The target was signal recognition particle 19 kDa protein from the TACK group.

Target sequence: MKDYDRIILWLDYFNSKFSRSCGRRVPTNLAVSSPTLEELVEAAKMLGYEVEAYKAKYPKRNYLESGYISIPKTKSKNAVIKEISKALAQVRGMKRQKS

Starting nanobody, numbered sequentially along the chain: QVQLQESGGGLVQAGGSLRLSCAASGYTDGIISMGWYRQAPGKEREFVAAILTDGRTNYADSVKGRFTISRDNAKNTVYLQMNSLKPEDTAVYYCAAVRDVRGDLTYYWGQGTQVTVSS

Structure prediction before any mutation:
Amino acid sequence: MKDYDRIILWLDYFNSKFSRSCGRRVPTNLAVSSPTLEELVEAAKMLGYEVEAYKAKYPKRNYLESGYISIPKTKSKNAVIKEISKALAQVRGMKRQKS
Amino acid sequence: QVQLQESGGGLVQAGGSLRLSCAASGYTDGIISMGWYRQAPGKEREFVAAILTDGRTNYADSVKGRFTISRDNAKNTVYLQMNSLKPEDTAVYYCAAVRDVRGDLTYYWGQGTQVTVSS
């Protein structure tokens, strides 16, 4: 007996290589190029979300492999998308600090 | 600004244990999460564990059941107890903190501490 809401967040939402018609949900300056599912999971876990992650093709227009996470809904989907985009940028930025 | 100081790294045999510490100082109001990432030679940095101010914890699947994160809120310090260590746990371990100021998230990173697990 469970009644709960979950939010589905696709990698495509955060991919700076995609137009909005191809699935991007944040402005390009808040997106990262070709995010990986591992990076998305890392960003969400650091923010305290219980994360379920799945590889899948993005519905309706995806000829490339993608993925999504499922997390409990604690606030609006748009608010979560913005929170995750900022965390994802920080995760990506760590990789570039080597030089 | 927030400053993070790691300690506790070192060399240990496979099957052994280490305890890492990370102390936060400076403008620590607004920290919502502290945790650990690691980077092995030739690999991308990966998430290890996090603990939130409300006590919730998250772990990477590769460390569940072997690592335990805990927090001393009075000292703004988190600990990572690493048991049953394997050679693949060899990495530089970075402390991380997330500070939230009115919805703006800022990550802070420590300098890293080396953990080496010999077979």

All structures and changes in binding were computed by a model, and none was measured.

## Mutant 1: D100->Q

D100->Q in the binder's CDR3 left predicted affinity about the same. Aspartate had no stable target contact, and glutamine only grazed target E83, apparently too lightly to matter. The starting sequence remained the working design.

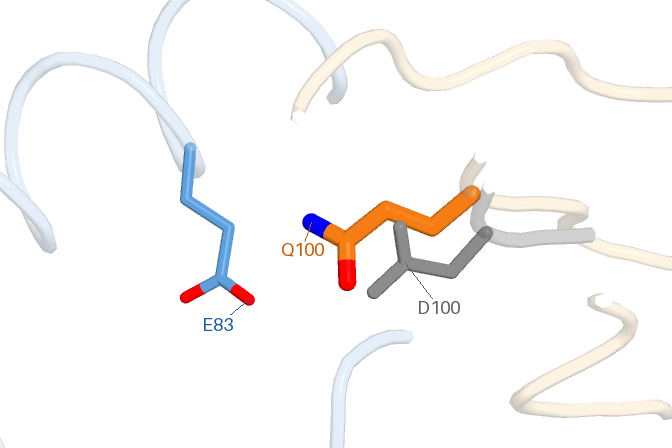
D100->Q beside target E83, with the old side chain in gray, the new one in orange and target residues in blue. Dashes in these pictures mark polar contacts in a single prediction; some don't hold up in repeat predictions, and the text doesn't count them.

## Mutant 2: D29->E

D29->E in CDR1 made no appreciable difference to computed binding and was not kept. Neither acid engaged the target, so the extra methylene had no evident use.

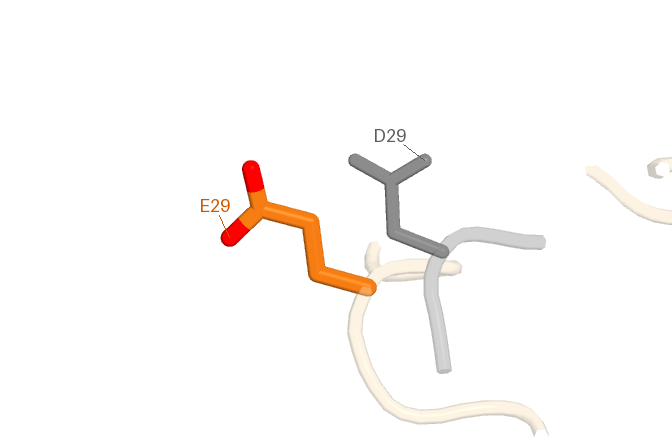
D29->E, with no target residue near enough to draw.

## Mutant 3: L52->I and D104->G

With L52->I in CDR2 and D104->G in CDR3, predicted affinity held level. Leucine had rested against target L47 and G48, whereas isoleucine reached only G48. Glycine gave up a salt bridge to target K86, while binder Y37 gained contact with target M94. The lost contacts appeared dispensable or compensated, and neither substitution was retained.

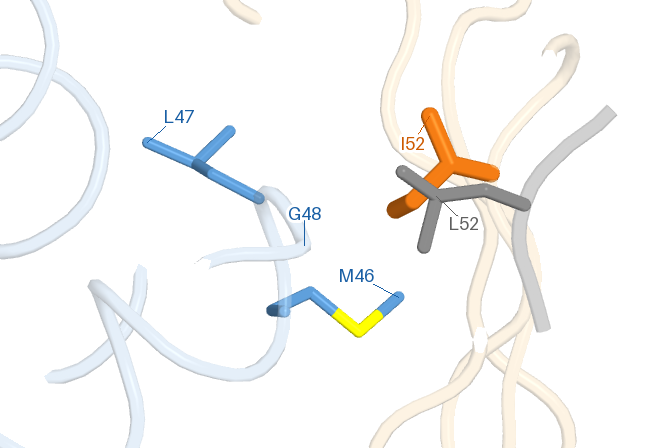
L52->I with target M46, L47 and G48.

## Mutant 4: T28->I

T28->I in CDR1 performed on a par with the working design in silico and was set aside. Neither residue made lasting contact with the target, so the added hydrophobic surface presumably found no partner.

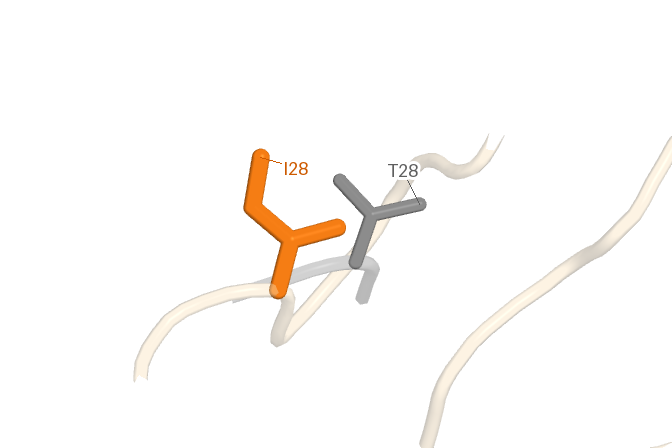
T28->I, with no target residue within drawing range.

## Mutant 5: A97->I and Y107->L

Predicted affinity fell when A97->I and Y107->L were combined in CDR3. Alanine had brushed target M46, and tyrosine had lain against target A87 and Q90. The mutant could not be placed reliably, leaving its contacts unknown. Crowding at position 97 and loss of the aromatic ring were both plausible causes, and the pair was discarded.

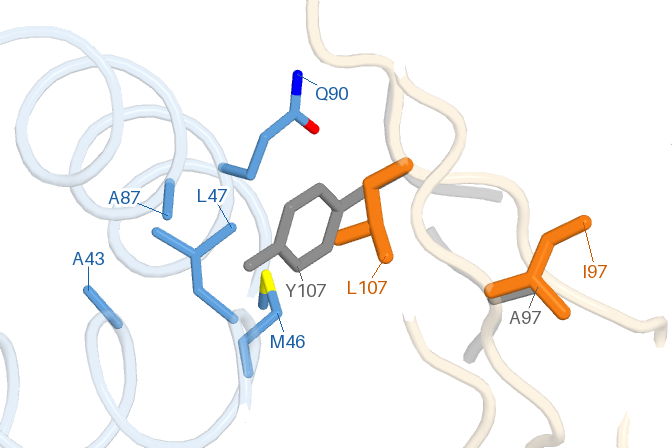
Y107->L and A97->I with target A43, M46, L47, A87 and Q90.

## Mutant 6: L52->M and D100->Q

Pairing L52->M with D100->Q produced a predicted gain, and both entered the working design. Methionine met target L47 and G48 as leucine had, Q100 lightly touched target E83, and binder Y37 lost contact with target M46. Since D100->Q alone had been neutral, methionine was implicated, by itself or together with glutamine. Its flexible chain may have fitted the surface better, but the contacts did not explain the gain.

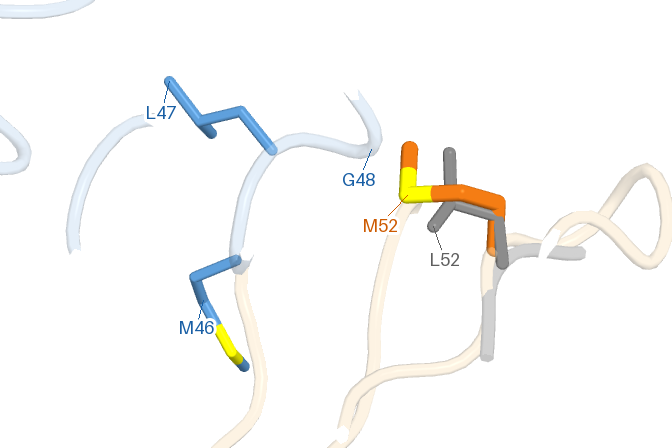
L52->M with target M46, L47 and G48.

## Mutant 7: N58->D and D104->E

N58->D in CDR2 and D104->E in CDR3 sent computed binding sharply down and were rejected. N58 had hydrogen-bonded to the backbone of target K45 and Y49, and D104 had paired with target K86. No dependable binding orientation emerged for the mutant. Aspartate lacks asparagine's hydrogen-bond donor, a possible cause that this double substitution could not isolate.

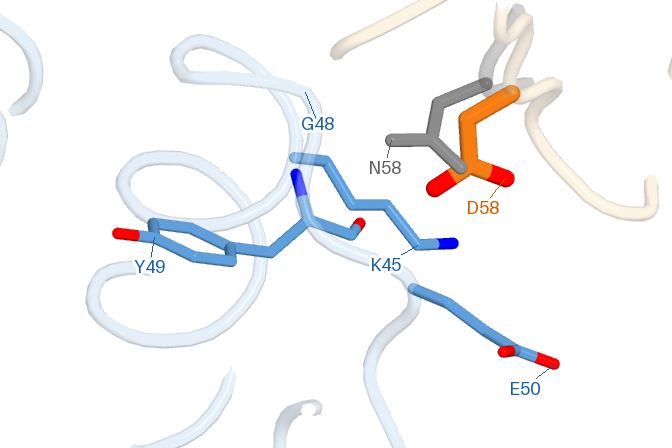
N58->D with target K45, G48, Y49 and E50.

## Mutant 8: N58->S and G103->E

The mutant carrying N58->S and the CDR3 substitution G103->E underperformed in silico and was dropped. Serine kept the hydrogen bond to the target K45 backbone but lost the packing against that residue and the bond to target Y49. E103 formed a salt bridge with target K82, where glycine had only skimmed K86, and binder Y37 regained target M46. These additions may not have made up for serine's shorter reach.

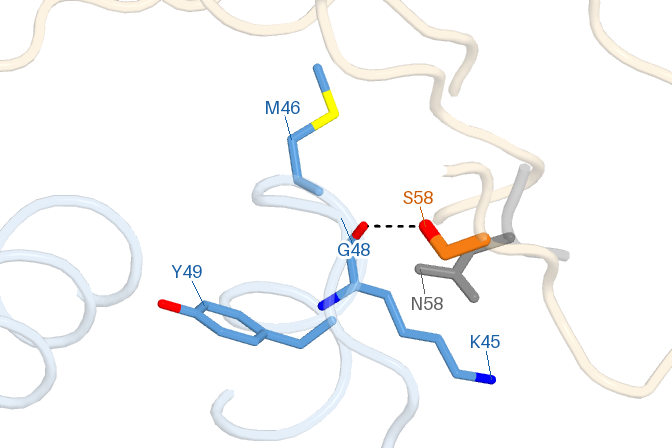
N58->S with target K45, M46, G48 and Y49.

## Mutant 9: G103->S and Y107->H

G103->S with Y107->H gave a predicted loss, so the working design stood. S103 made a backbone hydrogen bond to target K86. Histidine preserved tyrosine's contacts with target A87 and Q90 but not the one with M46, suggesting that a smaller, more polar ring covered this patch less well.

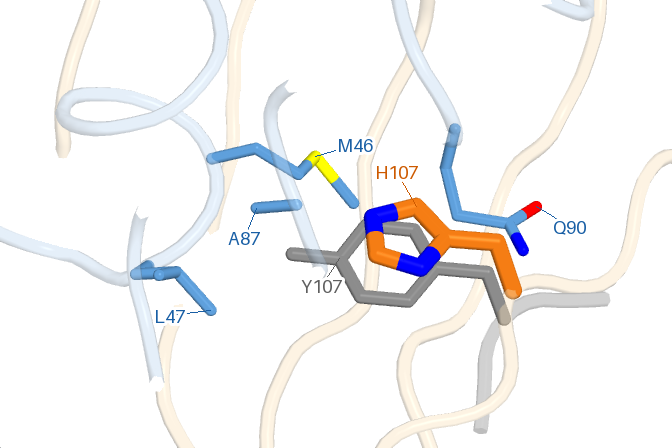
Y107->H with target M46, L47, A87 and Q90.

## Mutant 10: I32->R and D104->E

With I32->R in CDR1 and D104->E in CDR3, predicted affinity rose, and both were carried forward. Isoleucine had made no persistent contact. Arginine lay along target L47, hydrogen-bonded to its backbone and formed a salt bridge with target E83, despite the nearby positive charge of target K75. At position 104, the salt bridge to target K86 dwindled to a marginal contact. Arginine was therefore the likelier contributor, although it was not tested alone.

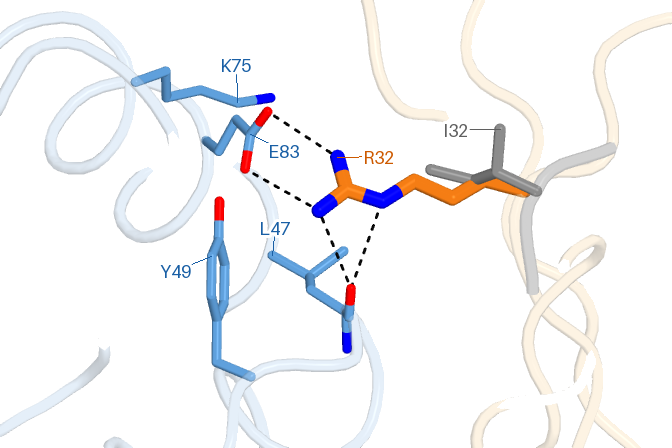
I32->R with target L47, Y49, K75 and E83.

## Mutant 11: R56->L and N58->Y

The CDR2 substitutions R56->L and N58->Y caused a large predicted loss and were not adopted. R56 had hydrogen-bonded to the target backbone at G48, and N58 at K45 and Y49. The mutant's placement was uncertain, but leucine's side chain cannot form such bonds, and tyrosine was probably too bulky to reproduce asparagine's geometry.

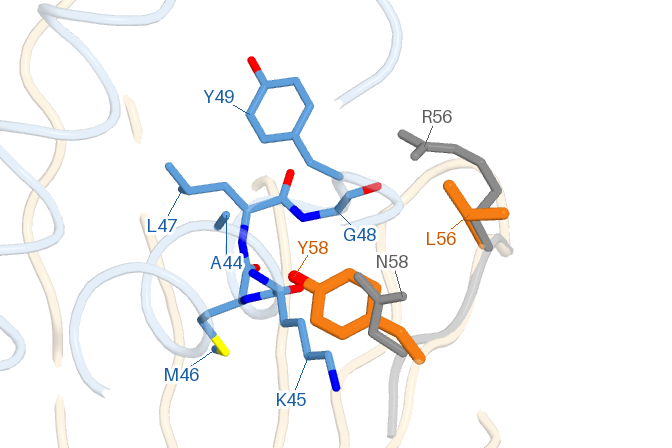
N58->Y and R56->L, overlaid on the earlier design's pose, with target A44 through Y49.

## Mutant 12: M34->I

M34->I in CDR1 outperformed the working design in silico and was incorporated. Both side chains made only glancing contact with target M46, so direct contacts did not explain the result. Elsewhere, binder Y37 reached target V91, binder Y107 gained a backbone hydrogen bond to target Q90, and binder E44 approached the like-charged target E39. The branched side chain may have subtly changed how the nanobody sat.

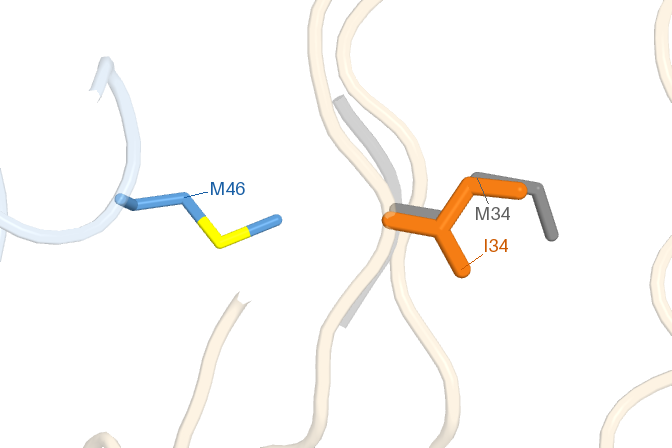
M34->I beside target M46.

## Mutant 13: R32->E and N58->D

After R32->E and N58->D, predicted affinity was far lower, and neither was kept. The nanobody adopted a different pose. Position 32 exchanged target L47, Y49 and E83 for G93 and M94, while position 58 left target K45 and Y49 for a salt bridge with K86. The acids probably could not replace the original hydrogen-bond donors, and E32 would have faced repulsion from target E83 in the old pose.

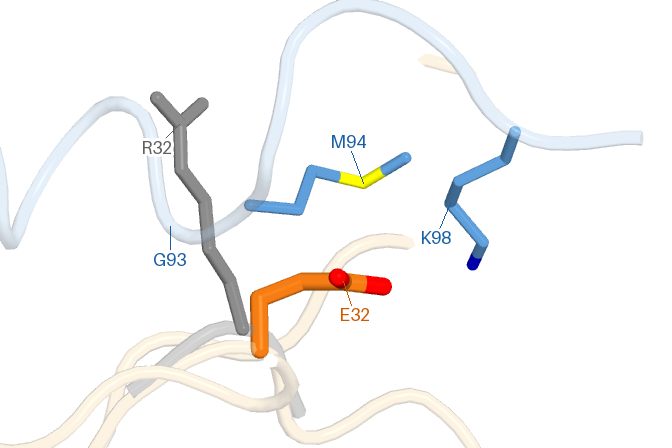
R32->E, with the old binder overlaid on the new pose, near target G93, M94 and K98.

## Mutant 14: R56->N

R56->N alone drove computed binding steeply down, so arginine was retained. The hydrogen bond to the target G48 backbone disappeared, and asparagine found no stable replacement. Binder Y37 and Y107 also lost target V91, Y107 lost its bond to target Q90, and binder K64 neared the like-charged target K45. Arginine's long reach apparently helped to seat the wider interface.

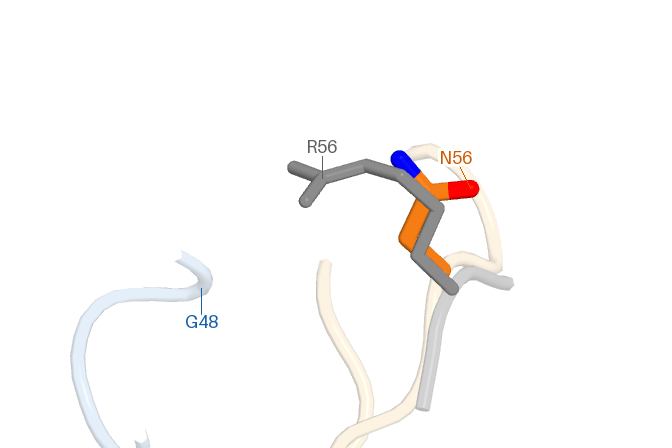
R56->N beside target G48.

## Mutant 15: R32->M and Y107->W

R32->M combined with Y107->W underperformed by a wide margin in silico and was discarded. Methionine still lay against target L47 but lacked arginine's hydrogen bonds and salt bridge. Tryptophan retained target M46, A87 and Q90 while losing V91 and the backbone bond to Q90. Links from binder D61 to target K45 and from binder G103 to target K86 also vanished. Nonpolar bulk seemed a poor replacement for the polar contacts, although the two effects were not separated.

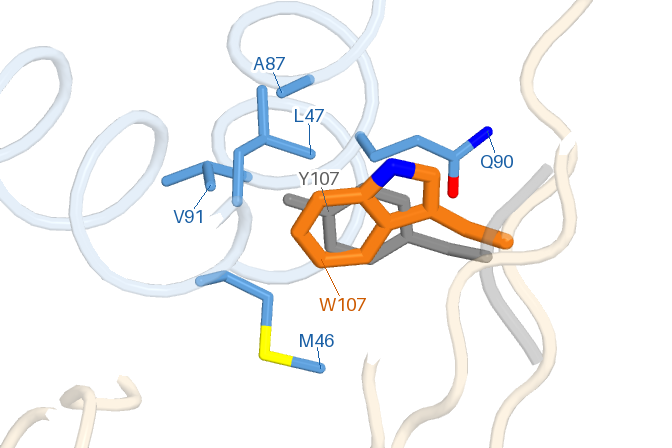
Y107->W with target M46, L47, A87, Q90 and V91.

## Mutant 16: R56->Y and Y107->L

With R56->Y and Y107->L, predicted affinity fell heavily, leaving the working design unchanged. Y56 rested against target G48 and E50 without arginine's backbone hydrogen bond. L107 touched target M46 and Q90 but lost A87, V91 and the bond to Q90. Either substitution could have been responsible, given the earlier mutants at these positions.

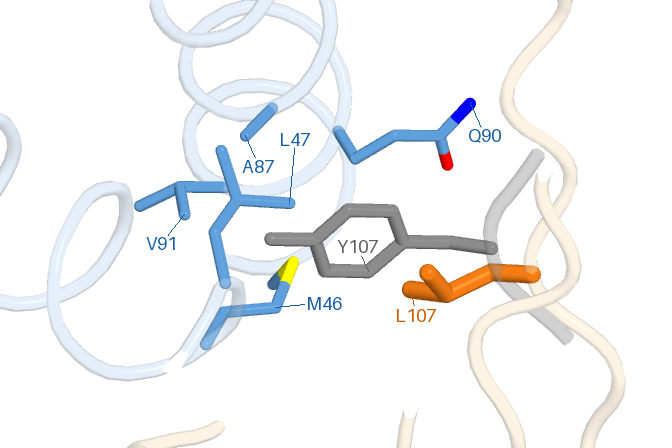
Y107->L with target M46, L47, A87, Q90 and V91.

## Mutant 17: S33->L

S33->L in CDR1 resulted in a large predicted loss and was rejected. Serine had hydrogen-bonded to the backbone of target M46, and the leucine complex could not be modelled with confidence. Leucine removed the hydroxyl and probably crowded a close approach to the target.

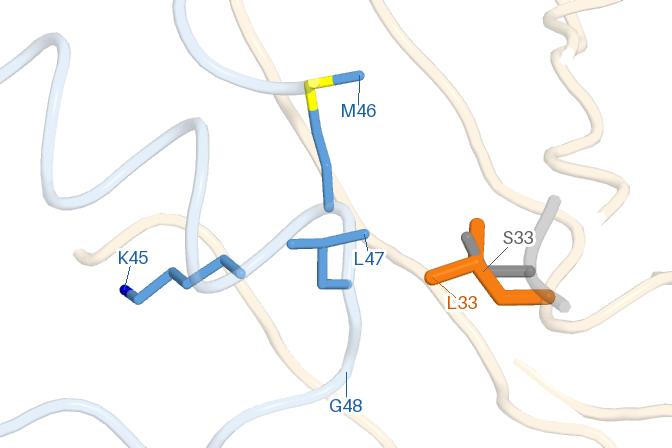
S33->L with target K45, M46, L47 and G48.

## Final design and target preferences

Mutant 12 was the best design overall, carrying I32->R, M34->I, L52->M, D100->Q and D104->E. Its predicted affinity was far higher than that of the starting nanobody, and its interface was modelled with confidence.

Final sequence: QVQLQESGGGLVQAGGSLRLSCAASGYTDGIRSIGWYRQAPGKEREFVAAIMTDGRTNYADSVKGRFTISRDNAKNTVYLQMNSLKPEDTAVYYCAAVRQVRGELTYYWGQGTQVTVSS

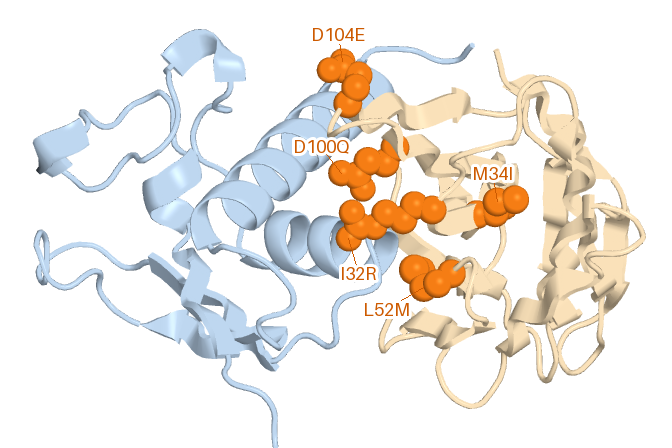
The final complex, with the target in pale blue, the binder in pale orange and side chains that differ from the start as orange spheres.

The predictions favored hydrogen-bond donors matched to the target backbone from K45 to Y49: a small serine at binder position 33, asparagine at 58 and long arginines at 32 and 56. R32 also paired with target E83. Around these polar contacts, binder Y37, F47, A50 and V98 covered target M46, M52 lay against target L47 and G48, and Y107 spanned target M46 and the helix bearing A87, Q90 and V91. Isoleucine was preferred at binder position 34, probably for an indirect reason.

The substitutions tried at binder positions 28 and 29 made little difference, and position 104 tolerated change. The predictions argued against leucine at 33 and a shorter side chain at 56. They also disfavored every mutant that replaced R32, N58 or Y107, even where new salt bridges formed, although those replacements were tested only in pairs.